# Shaping a minibinder against aminoglycoside 6'-N-acetyltransferase I

The target is aminoglycoside 6'-N-acetyltransferase I, a bacterial enzyme that inactivates aminoglycoside antibiotics by acetylating them. The site is a stretch of β-strands bearing aromatic and aliphatic side chains, bordered by loops with many charged residues.

Target sequence: MGIEIKVLQRDDESILTNVAEEVFDNPIDADLTREFLEDSRHHIAVVIDDGLVVGFASGVHYIHPDKGPELWINEVALAPTHRHRGLGKAVLRALLEVGRAQNCTVAWVLTYRNNVSAMALYSSAGGVEGADDSGADSTMLGYSFALEDGSKSGSQ

Starting binder, 77 residues: MSDAEKKEEVMREVRRRFRGSAIMIMGLIVLEILRRYGDEALNALAGVEVDGEVFTPEIIESMARFLRGRVERYVKR

Modelled complex:
């Protein structure tokens, strides 16, 4: 299998020069890529198929003087040709491991309630949905991922 | 400091420090307002646009409901 999942480091700028259609919303900008990868708080894991980036998960760990860091998940995206193959869950898990390495105790993400595929992904990856009593289709949902002591089990 | 001034301070700071989707940036703004100033200041967000997404009352309330739990876990007045 030629598919690899890789957490990008600051010397990995060239990896984002070969990206499939419909993975990122806009063309990759070299200067923004450098800024992103050089910032110790911003993180991205990618799905690479034979040198081509076909998906990613990105986020930022939040820091504050009086509390431990939390990972704020930005987005998980896959090229249409690579959806429904478990790759979204795999690349999200790689990002969650970055959060664990940064001593984050929790990760969280917001999505629209009508984004069924995102909801299914986050739930399948072990995210816990927050309570919401406001309304059906105009409401944001939050998912939380516990990052403490999850590695021993392998089943959680 | 007025609620409008609190909102502008937080929005400016979040947008300088973070890169992400409109939803993530909006969530960070709500979180920081809740942390610093509490629920009362959230009303200043109504109608504000972030990268094509708009803070409707429903979005503000649903984000705040979720994110309030994050604030309470780590910060009590």

All structures and binding effects here are computed, so however reasonable they seem, they are predictions and not measurements. Each round mutates the template, meaning the best design so far, and its mutations carry forward only if the variant ranks better.

## The strand surface and its rim

In round 1, does M63L help? Met63, in binder helix 4, rests against the target's Leu110 and Met140.

The variant ranks worse, and the starting design remains the template. No reliable pose emerges. Leucine is also hydrophobic, so the likely issue is shape: its branched side chain may not fit where flexible methionine does.

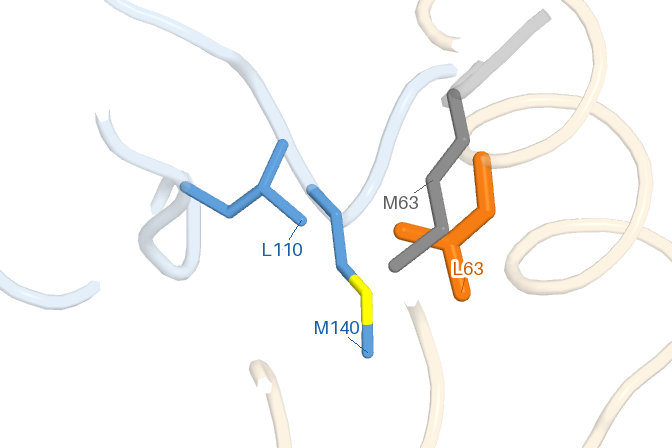
M63L beside target Leu110 and Met140, with the old side chain in gray, the new one in orange and target residues in blue. Here and below, any dashes link polar atoms that lie close in one sampled model; the text counts only contacts that most of the models share.

What do F18Y, L31R and K76R do together in round 2? Binder Phe18 touches target Val60, binder Leu31 in helix 2 lies against target Trp72, and the binder's loop residue Lys76 has no lasting partner.

They bring a predicted gain, and all three enter the template. Tyr18 keeps target Val60 and adds Tyr62, while Arg76 grazes target Lys67. Arg31 hydrogen-bonds to target Tyr62, lies along Tyr62, Trp72 and Trp108, and forms a salt bridge with Glu70, despite the positive Lys67 nearby. Elsewhere, binder Tyr74 gains target Val106, binder Arg70 loses its bridge to target Glu70, and binder Ser62 loses its hydrogen bond to the backbone of target Met140. Arginine plausibly suits an aromatic patch edged by an acid, but no single mutation can be credited.

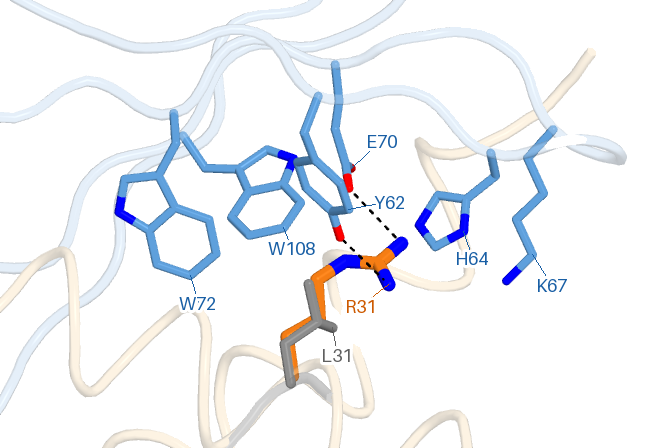
L31R among target Tyr62, Lys67, Glu70, Trp72 and Trp108.

How does I23L fare in round 3, given that Ile23 of binder helix 2 contacts target Leu110, Tyr112 and Met140?

The result is a predicted loss. Leu23 keeps target Leu110 and Tyr112 but trades Met140 for Thr111. Binder Met63 and Tyr74 lose target Leu110 and Val106 respectively, although binder Ser62 gains a hydrogen bond to target Ser138. Moving one methyl branch apparently unsettles the surrounding packing.

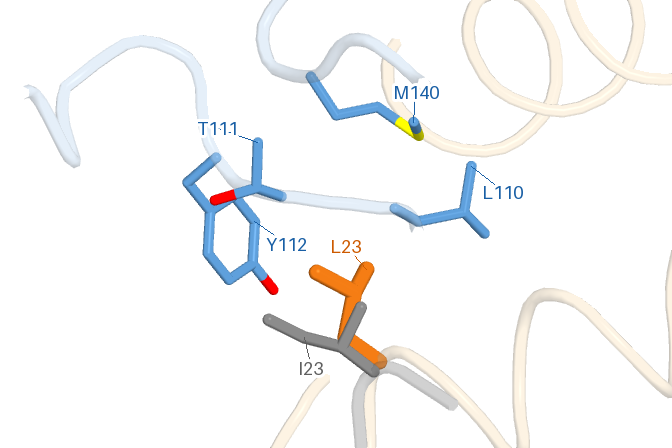
I23L with target Leu110, Thr111, Tyr112 and Met140.

Round 4 reverses a charge in binder helix 4 with E72K. Glu72 has no persistent contact with the target, so what follows?

The ranking is essentially unchanged, and the template stays. Lys72 finds no partner either, which probably explains the tolerance, even though binder Leu28 slips off target Tyr62 and binder Tyr74 off target Val106.

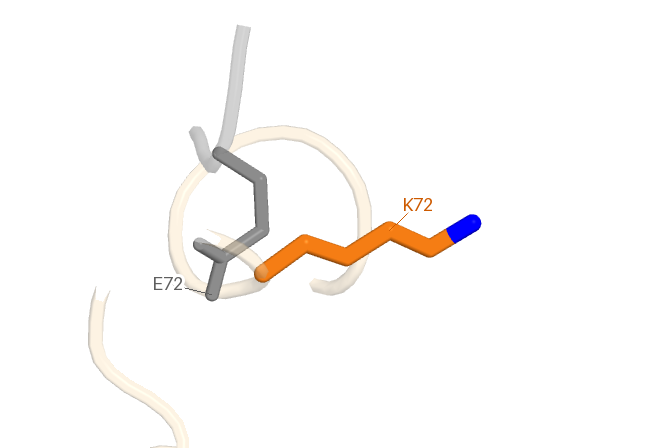
E72K, with the old binder laid onto the new pose and no target residue near enough to draw.

## Charged side chains around the core

What happens with R70Y in round 5? In the template, Arg70 of helix 4 only brushes target Val128 through Ala131 and Ser144.

This variant ranks far worse and cannot be placed on the target with confidence. Such light contacts do not explain the drop. Perhaps a rigid ring fits poorly here, or the positive charge matters near the target's acidic residues.

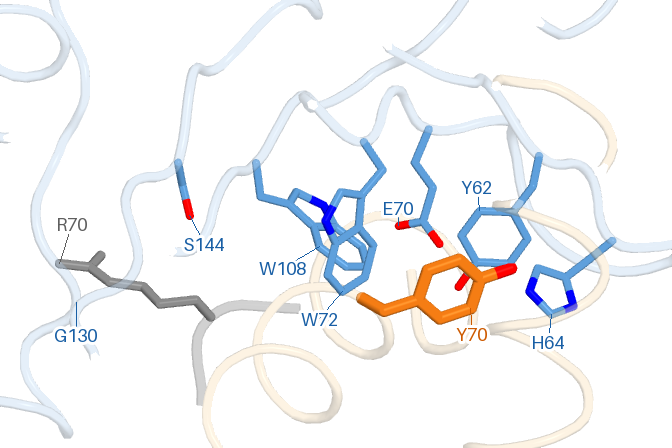
R70Y laid onto the template's pose, near target Glu70, Trp108, Gly130 and Ser144.

Round 6 combines R19N, E53Y and R70S. The binder's loop residue Arg19 forms a salt bridge with target Glu35 and a backbone hydrogen bond with His42. Binder Glu53, on a strand, touches and hydrogen-bonds to target Tyr112, while binder Arg70 has only its glancing contacts. Where does the combination rank?

It ranks far worse, with no dependable pose. Asparagine cannot keep the salt bridge, which is one plausible cause, but the three effects cannot be separated.

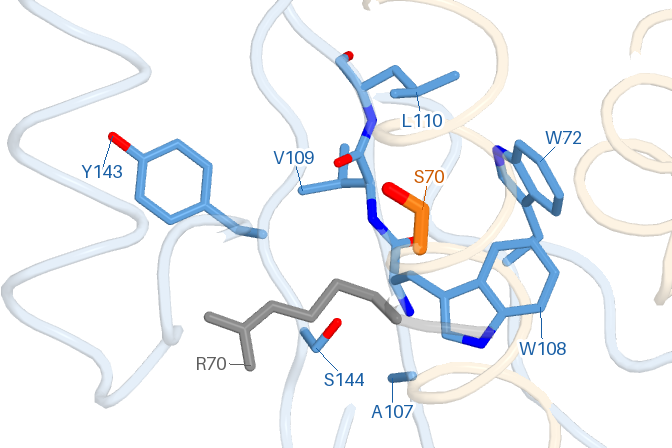
R70S laid onto the template's pose, with target Trp108, Leu110, Tyr143 and Ser144.

Arg17 in binder helix 1 sits close to another positive residue, target Arg41. What does R17D do in round 7?

A large predicted loss follows, and the binding mode becomes uncertain. The contacts do not account for this, since an acid should relieve the repulsion. Aspartate may weaken the helix, or be unwelcome in a region that also holds target Glu35 and Asp39.

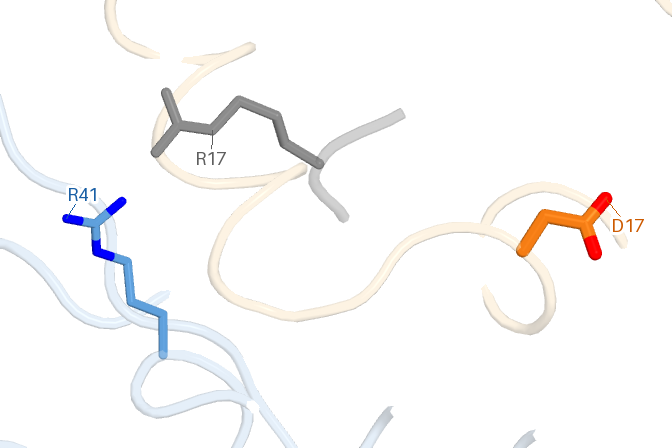
R17D laid onto the template's pose beside target Arg41.

## The aromatic patch and its neighbours

Leu28 in binder helix 2 nestles against target Tyr62 and Trp72. How does L28W compare in round 8?

Tryptophan ranks far worse, leaving no trustworthy pose. Aromatic rings can stack favorably, but the space that leucine fills is probably too small for an indole.

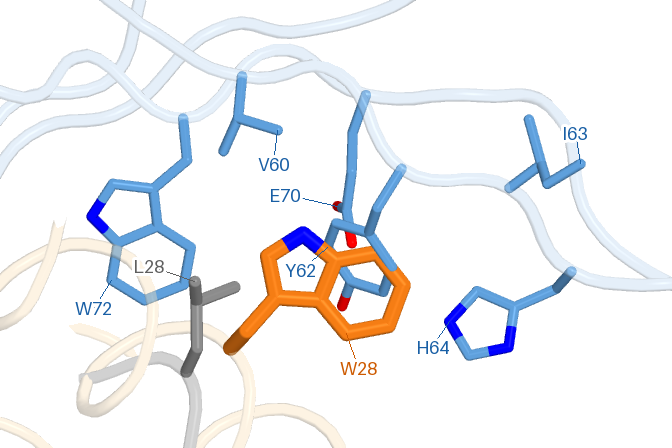
L28W laid onto the template's pose, facing target Val60, Tyr62 and Trp72.

What comes of R17D, L28T and R65T in round 9? Binder Arg17 neighbours target Arg41, binder Leu28 meets target Tyr62 and Trp72, and Arg65 in binder helix 4 leans on target Asp132.

The predicted loss is large, and the complex is poorly defined. R17D alone is already very costly, so this round cannot show whether either threonine is tolerated.

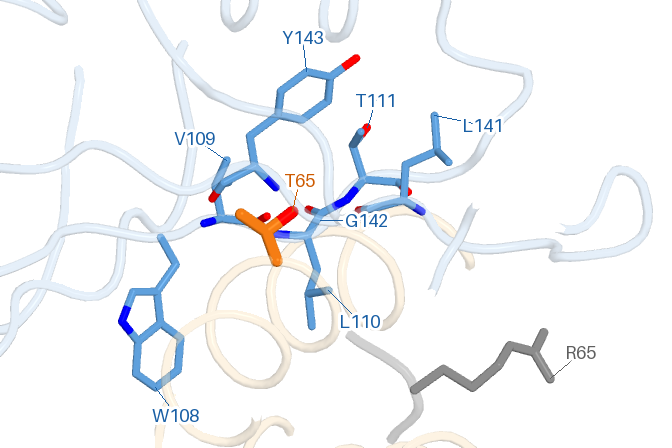
R65T laid onto the template's pose, with target Trp108, Leu110, Gly142 and Tyr143.

Round 10 makes F66Q in binder helix 4, where Phe66 spreads over target Trp108, Leu110, Gly130, Gly142 and Tyr143. What is the effect?

The design ranks far worse and has no convincing placement. Glycines leave a shallow surface that a flat ring can cover, and polar, flexible glutamine presumably covers it poorly.

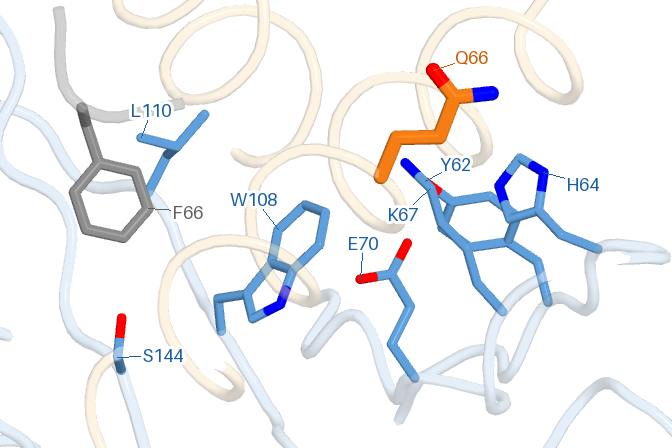
F66Q laid onto the template's pose, near target Trp108, Leu110 and Ser144.

And R19D in round 11, at the binder residue that pairs with target Glu35 and makes a backbone hydrogen bond to target His42?

It produces a large predicted loss, without a reliable pose. The mutation would put an acid opposite an acid, so losing the salt bridge is a likely reason, consistent with round 6.

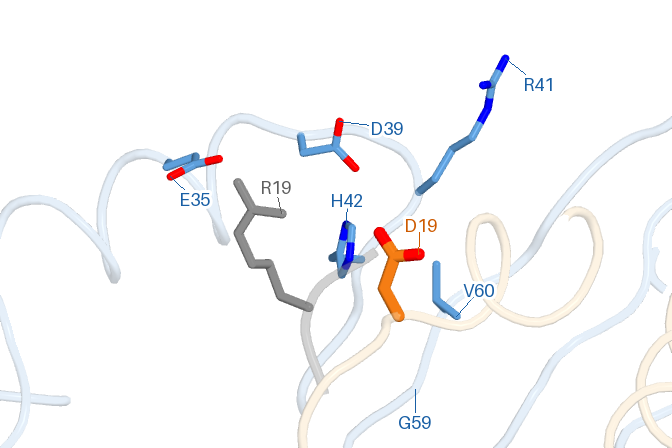
R19D laid onto the template's pose, with target Glu35, Asp39, Arg41 and His42.

## The binder's tail and contact helices

Does Y74H make a difference in round 12? Tyr74, in the loop after binder helix 4, touches target Val106.

The ranking holds about level, so the template keeps tyrosine. His74 makes no lasting contact, which suggests that the packing against target Val106 contributes little in this template.

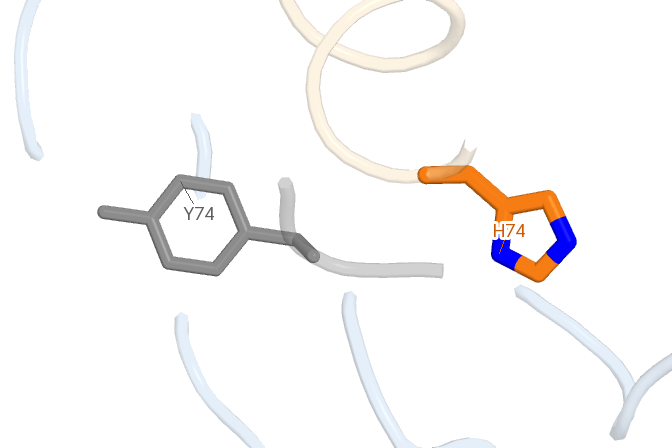
Y74H, with the old binder laid onto the new pose and no target residue within drawing range.

Round 13 brings M24Q, I59T and Y74L. Met24 in binder helix 2 contacts target Val60, Trp72 and Asn74, Ile59 in binder helix 4 touches target Met140, and binder Tyr74 meets target Val106. How does the set do?

It ranks worse, and its pose is uncertain. Making two hydrophobic contacts polar may be responsible, though none of these mutations is tested alone.

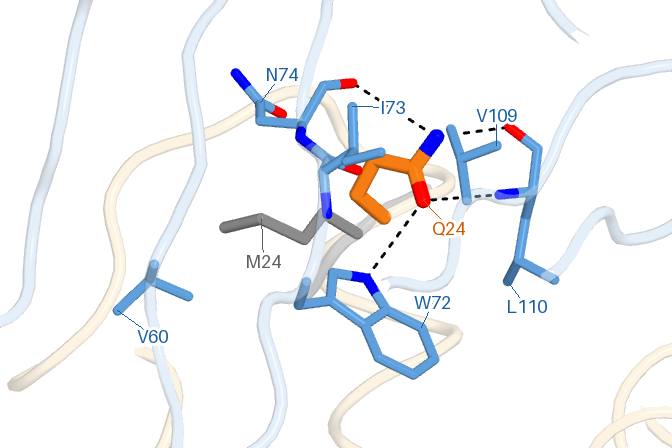
M24Q with target Val60, Trp72, Asn74 and Leu110.

What about E53D, F66L and Y74H in round 14? Binder Glu53 hydrogen-bonds to target Tyr112, binder Phe66 covers the patch around target Trp108 and Leu110, and binder Tyr74 rests on target Val106.

Together they give a large predicted loss and no settled pose. Y74H alone is about neutral, so suspicion falls on the shorter reach of Asp53, the missing ring at binder position 66, or both.

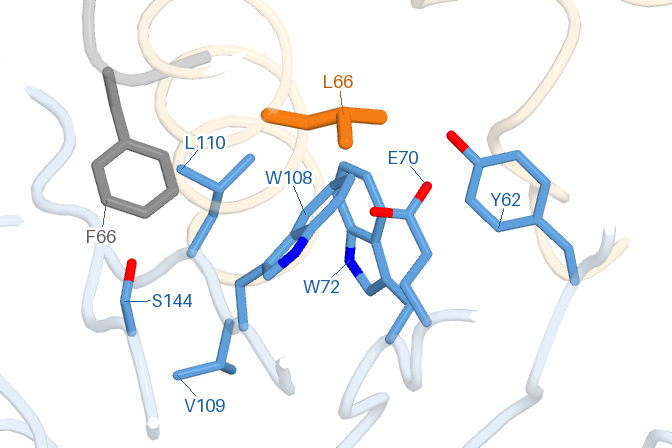
F66L laid onto the template's pose, near target Trp72, Trp108 and Leu110.

In round 15, how do L28E, L67W and Y74D rank? Binder Leu28 lies against target Tyr62 and Trp72, Leu67 in binder helix 4 against target Trp72 and Trp108, and binder Tyr74 against target Val106.

They rank far worse, with no credible placement. Two charges now face largely nonpolar partners and a bulky ring replaces a compact leucine, so any of the three could contribute.

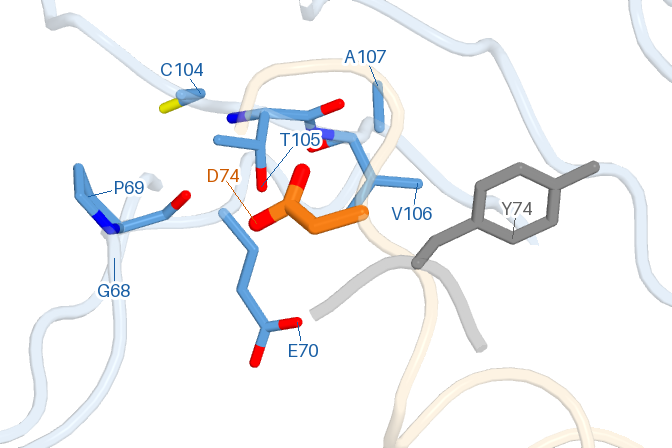
Y74D laid onto the template's pose, with target Gly68, Glu70, Thr105 and Val106.

Arg35 in binder helix 2 lies against target His64. What does R35H do in round 16?

It delivers a large predicted gain and becomes the template. His35 keeps target His64 and adds Lys67. Binder Tyr74 gains target Ala146 and binder Val75 gains target Gly68, while binder Ile59 leaves target Met140. A compact, mostly neutral ring probably sits more easily beside lysine than arginine does, and may let the tail settle closer.

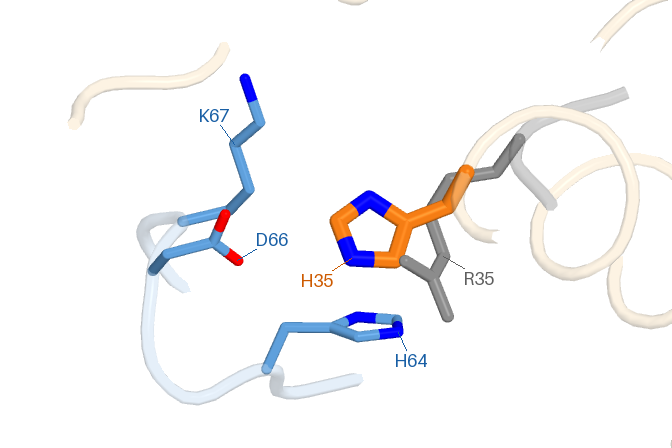
R35H beside target His64, Asp66 and Lys67.

## The whole interface

The best design comes from round 16. It carries F18Y, L31R, R35H and K76R, ranks far better than the start, and has a confidently predicted interface.

Its sequence: MSDAEKKEEVMREVRRRYRGSAIMIMGLIVREILHRYGDEALNALAGVEVDGEVFTPEIIESMARFLRGRVERYVRR

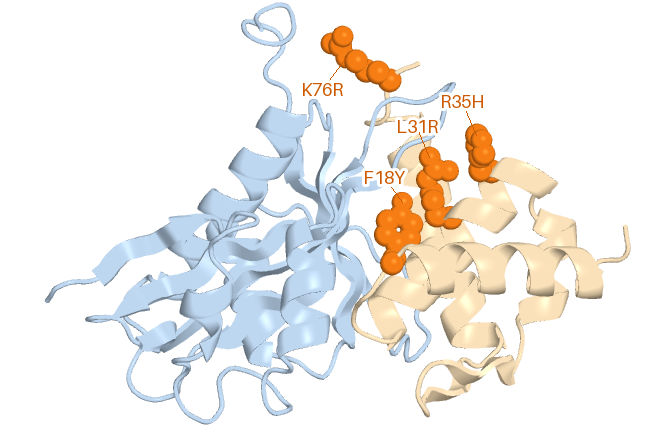
The whole final complex, with the target in pale blue, the binder in pale orange and side chains that differ from the start as orange spheres.

The predictions favor a closely fitted hydrophobic core. Binder Ile23, Met24, Leu28, Met63, Phe66 and Leu67 cover the target surface around Val60, Trp72, Trp108 and Leu110. Single mutations support keeping isoleucine at 23, leucine at 28, methionine at 63 and phenylalanine at 66, while the evidence at 24 and 67 comes only from combinations.

Around that core, they favor binder Arg19 opposite target Glu35, and a compact histidine at binder position 35 beside target His64 and Lys67. Binder Tyr18, Arg31 and Arg76 are favored as a group. In the final model, Tyr18 hydrogen-bonds to target Arg41, and the two arginines form salt bridges with target Glu70 and Glu148 respectively. Binder Glu53 retains its hydrogen bond to target Tyr112, though it is never mutated alone.

The predictions disfavor added bulk or polarity in the core, and even the mild swaps to leucine at binder positions 23 and 63. They also argue against acids at binder positions 17 and 19, and against replacing binder Arg70, which ends up resting on target Trp108 and Ser144. The binder's only demonstrated leeway is for lysine at 72 and histidine at 74, both tried before R35H.